# Tracing mutations in a minibinder against an Acinetobacter DUF2237 protein

The starting design was a helical minibinder of 90 residues, lying mostly across loops of its target, a DUF2237 domain-containing protein from Acinetobacter.

Target sequence: MSFHPDPKINRLNVFGEPLASCCFDPITGYFRNGFCHTATTDLGQHTMCAQMTSEFLNFSQKVGNDLITPVPEVGFSGLQPGDFWCICVTRWVEAYQAGQAPPVKIHACHQAVLSYVPLNVLMDYAI

Starting design: HLKKVIKQVEKAIKEVLESEEAQKLLKLLKKYIKKGNNKNANYLIKHKITLKMVDKAEEIVEENGLSEKEKEEIDKELKEIVEEFFKATQ

Helix 3 ran from the target's G64–L67 loop, past V74 and Y30, to T41 and F3. Helix 2 met the target's V71 and E73, while helix 4 covered its F3, T40 and L43. Every structure and binding outcome here was computed, not measured. Each variant was built on the best design so far, the incumbent, and compared with it.

## I45G+V54I+L78E

Binder I45 grazed the target's V74, V54 rested on its T41, and L78 lay against its F3 and T41. Computed binding fell steeply, leaving no reliable model of the complex. Glycine can destabilize a helix, and glutamate put a charge in place of a hydrophobic contact, but the causes could not be separated.

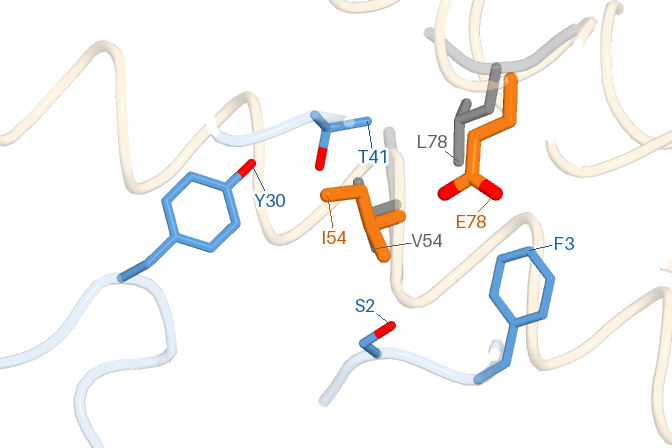
V54I and L78E laid onto the earlier pose near target F3 and T41, with old side chains gray, new ones orange and target residues blue. In every panel, a dashed line is a polar contact in that particular model; the text counts only contacts that most of the models share.

## N40E

Binder N40 nestled against the target's N65, D66 and L67, hydrogen-bonding to N65 and the D66 backbone. The mutation was predicted to be very harmful, and no dependable pose emerged. A longer, negative side chain probably suited neither the snug site nor the acidic D66.

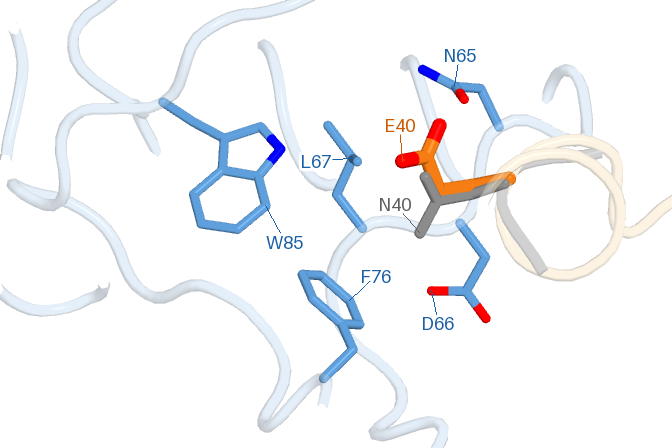
N40E beside target N65, D66 and L67.

## T50Y

Binder T50 only brushed the target's Y30 and T41. With tyrosine, computed binding held level. The ring leaned on target Y30, but binder L51 lost its contact there, so one contact may simply have replaced another.

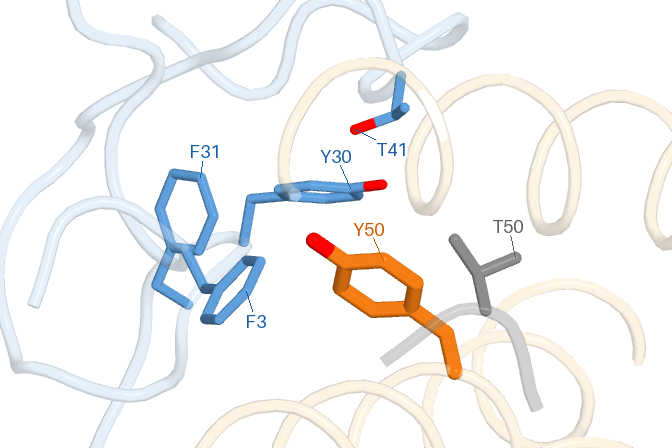
T50Y near target Y30, F31 and T41.

## D55Y+I74R+D75K

Binder D55 had no stable partner, I74 touched the target's F3, and D75 hydrogen-bonded to its T40, close to the like-charged D6. Together the mutations were predicted to impair binding severely, and the placement became uncertain. Trading a hydrophobic contact for arginine was one plausible cause, though untested alone.

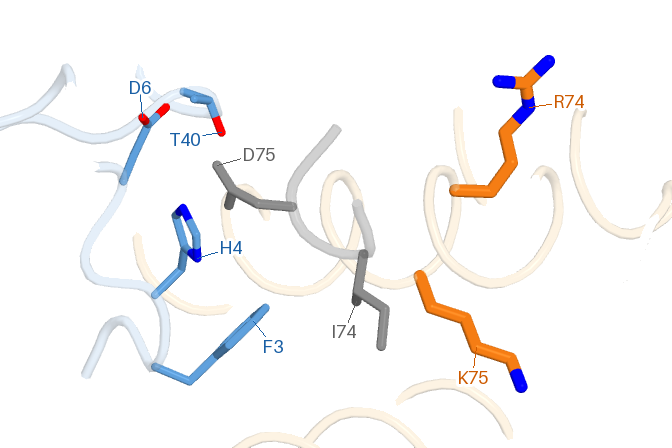
D75K and I74R laid onto the earlier pose near target F3, D6 and T40.

## I45W

Binder I45 made only glancing contact with the target's V74. Computed binding dropped sharply, with no trustworthy pose. So faint a contact did not explain this; tryptophan may have crowded the interface or the binder's own helices.

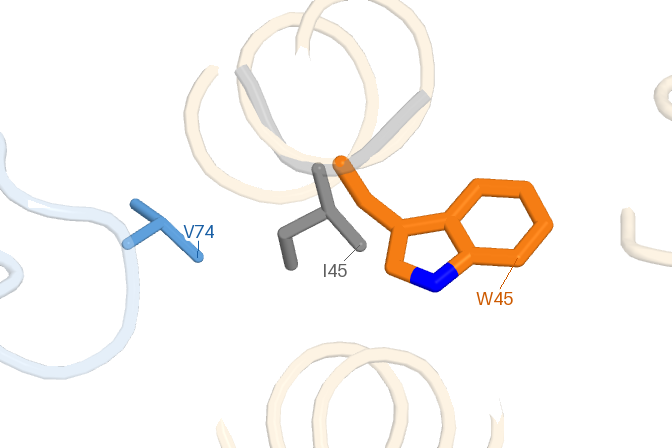
I45W beside target V74.

## Y32H

Binder Y32 lay against the target's V71. Histidine was predicted to be harmless. It kept no consistent target contact, suggesting that the tyrosine contributed little in this design.

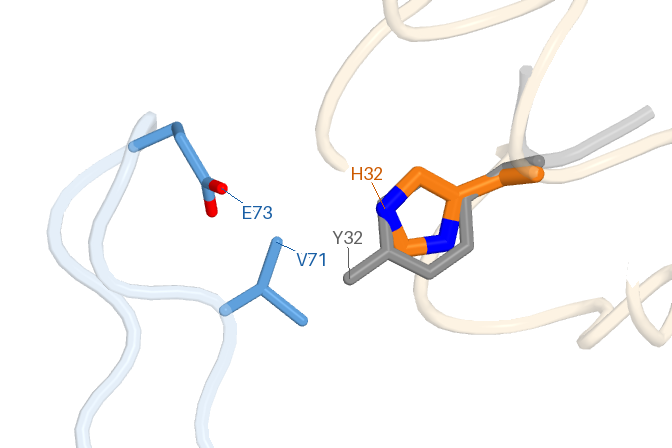
Y32H near target V71 and E73.

## D75E

Binder D75 hydrogen-bonded to the target's T40 and sat near its acidic D6. Computed binding hardly moved. Glutamate touched target F3 and T40, giving up both the hydrogen bond and the close approach to D6, changes that may have offset each other.

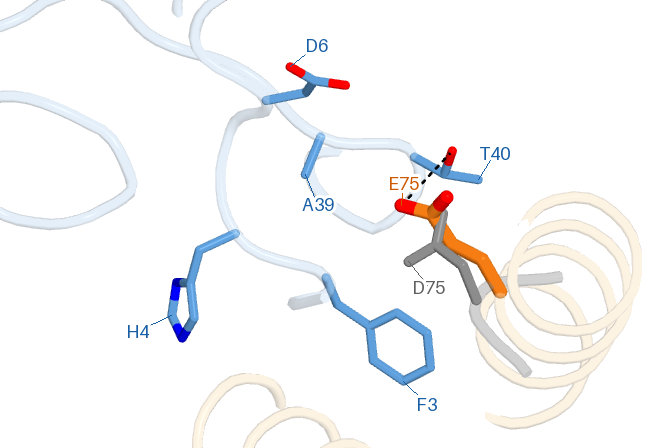
D75E among target F3, D6 and T40.

## N38D+N40E+K48M

Binder N38 touched the target's D66, N40 gripped its N65–L67 stretch, and K48 lay on its V74. The combination was predicted to be very harmful and yielded no credible pose. N40E had done as much alone, so little could be learned about its companions.

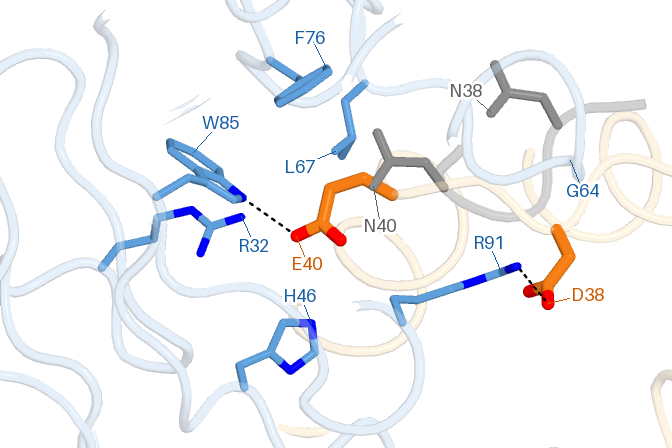
N40E and N38D near target G64, L67 and R91.

## Y43V

Binder Y43 rested against the target's H46. Valine left computed binding essentially unchanged. It scarcely reached H46, so an aromatic ring seemed dispensable here at this stage.

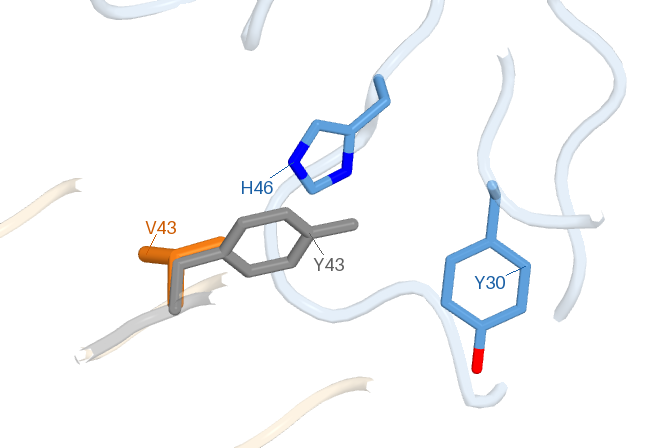
Y43V near target Y30 and H46.

## N37Q+V61L+K71Q

Binder N37 skimmed the target's G64, V61 contacted its F3, and K71 brushed its F3 and H4. The set was predicted to be harmless. Q37 still skimmed G64, while L61 and Q71 found no lasting partner, hinting that this edge of the interface mattered little.

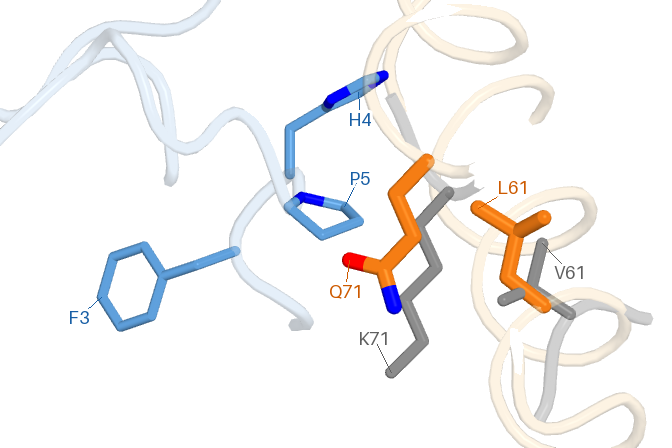
K71Q and V61L near target F3, H4 and P5.

## A57V

Binder A57 was just within reach of the target's F3. Computed binding stayed about where it had been. Valine made fuller contact with F3, but extra packing there apparently bought little. The starting design remained the incumbent.

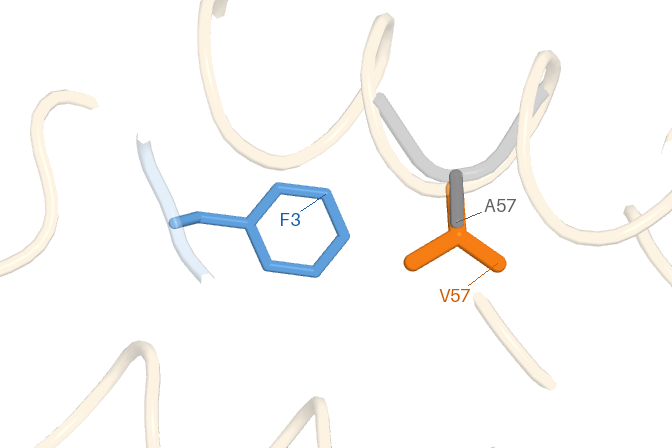
A57V beside target F3.

## H47N

Binder H47 lay against the target's Y30 and hydrogen-bonded to its backbone. Asparagine was predicted to improve binding, and this variant became the incumbent. N47 kept the contact without the hydrogen bond. Elsewhere, binder Y32 gained a hydrogen bond to target E73, and binder Y43 reached target L43 and G44. The smaller polar residue may have let its neighbors settle more favorably.

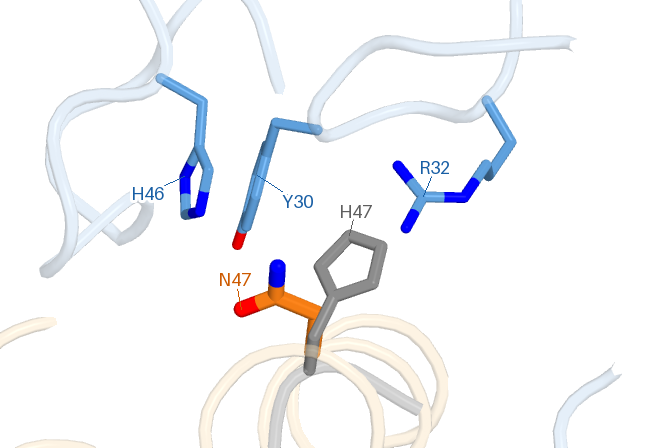
H47N near target Y30, R32 and H46.

## K39A+V54L+K79H

Binder K39 shared a backbone hydrogen bond with the target's G64 and touched its N65, but sat near the positive R91. Binder V54 and K79 met target T41 and T40, respectively. Computed binding went up, and all three mutations joined H47N in the incumbent.

A39 kept the backbone bond without the like charge, L54 reached target F31 as well as T41, and H79 hydrogen-bonded to the target's T40 backbone. Binder T50 and L51 also gained hydrogen bonds to target Y30. Any of these could have helped, as no mutation was tested alone.

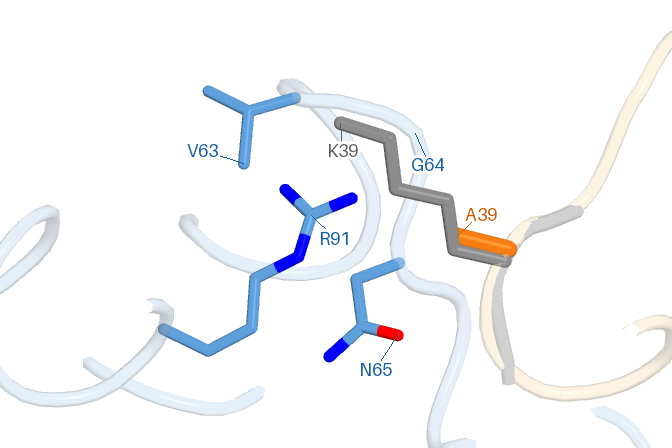
K39A near target G64, N65 and R91.

## N47V

Binder N47 sat against the target's Y30. Valine was predicted to impair binding. It still touched Y30, but the bond from binder Y32 to target E73 and the contact of binder Y43 with target G44, both gained with asparagine, disappeared. A branched, nonpolar side chain perhaps seated helix 3 less well.

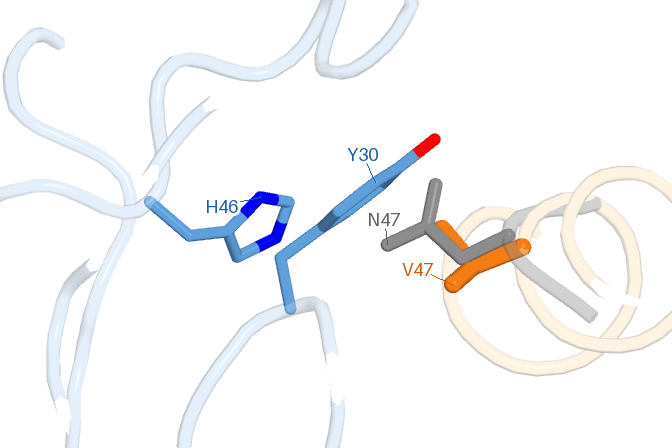
N47V near target Y30 and H46.

## F86L

Binder F86 covered the target's L43. With leucine, computed binding went down. L86 touched target T41 and L43, but the binder shifted, losing the bond from its Y32 to target E73 and the contact of its L44 with target V71. The larger ring may have helped hold the pose, and new contacts elsewhere did not compensate.

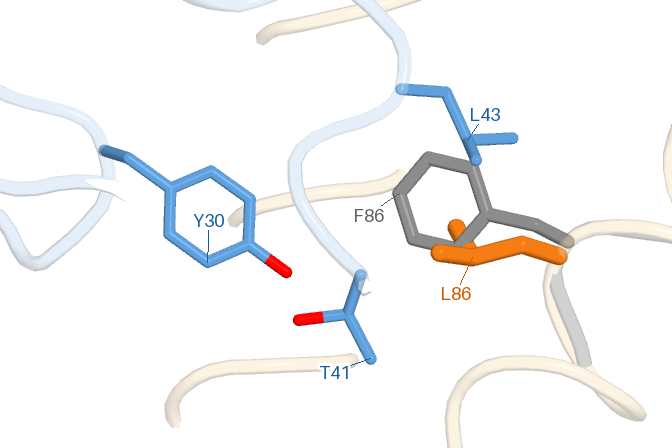
F86L near target T41 and L43, with the old binder laid onto the new pose.

## L28E+E68I+E72D

Binder L28 lay on the target's E73, E68 had no regular partner, and E72 touched the target's P5. These mutations were predicted to be harmful. I68 remained out of contact, while E28 and D72 sat near the target's acidic E73 and D6, respectively. Repulsion was a likely cause, though binder T50 and L51 also lost their hydrogen bonds to target Y30.

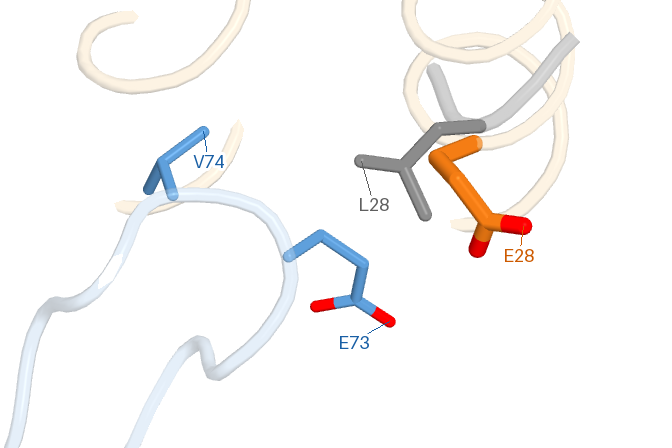
L28E near target E73 and V74.

## N38Y+L54M+F86L

Binder N38 hydrogen-bonded to the target's D66 backbone, L54 spanned its F31 and T41, and F86 lay on its L43. Computed binding declined. Y38 merely grazed target G64, M54 lost F31, and L86 kept L43. Binder N40 also lost packing against target N65 and D66, although binder N37 gained bonds nearby. F86L had been unfavorable alone, so the other mutations could not be judged separately.

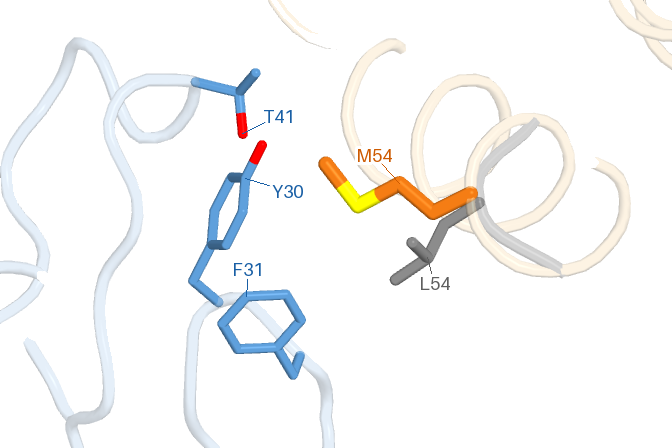
L54M near target F31 and T41, with the old binder laid onto the new pose.

## What the predictions favor for this target

The best design carried K39A+H47N+V54L+K79H. Its computed binding was far above that of the start, and its interface was modelled with confidence.

Final design: HLKKVIKQVEKAIKEVLESEEAQKLLKLLKKYIKKGNNANANYLIKNKITLKMLDKAEEIVEENGLSEKEKEEIDKELHEIVEEFFKATQ

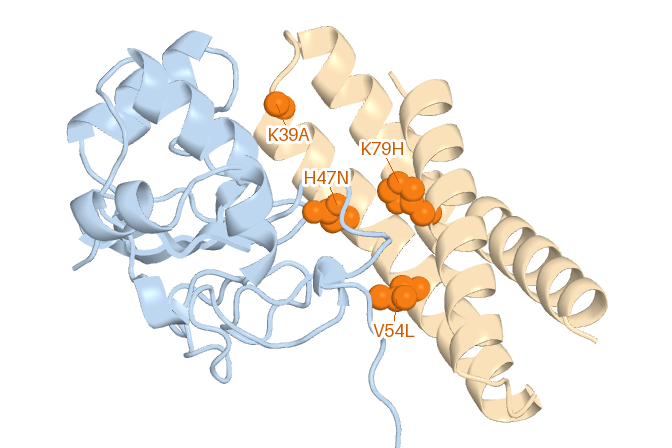
The final complex, with the target pale blue, the binder pale orange and side chains that differ from the start as orange spheres.

Helix 3 carried most of the interface. At the target's G64–L67 loop, the predictions favored neutral, compact binder residues: N40 above all, alongside N38 and A39, hydrogen-bonding largely to the backbone. Against target Y30, asparagine at binder position 47 did better than histidine or valine, with T50 and L51 supplying hydrogen bonds.

Hydrophobic side chains filled out the modelled contact: binder L44 on target V71, V74 and F76, binder L54 on target F31 and T41, and binder L78 on target T40 and T41. Phenylalanine was preferred to leucine at binder position 86, over target L43. Binder H79 added a bond to the target's T40 backbone, though its benefit, like those of A39 and L54, was seen only in combination.

The predictions argued most clearly against glutamate at binder position 40 and tryptophan at 45. More tentatively, they disfavored new acids near the target's E73 or D6, and charges replacing the binder's hydrophobic I74 or L78. Extra bulk at binder positions 50 and 57 brought no predicted gain.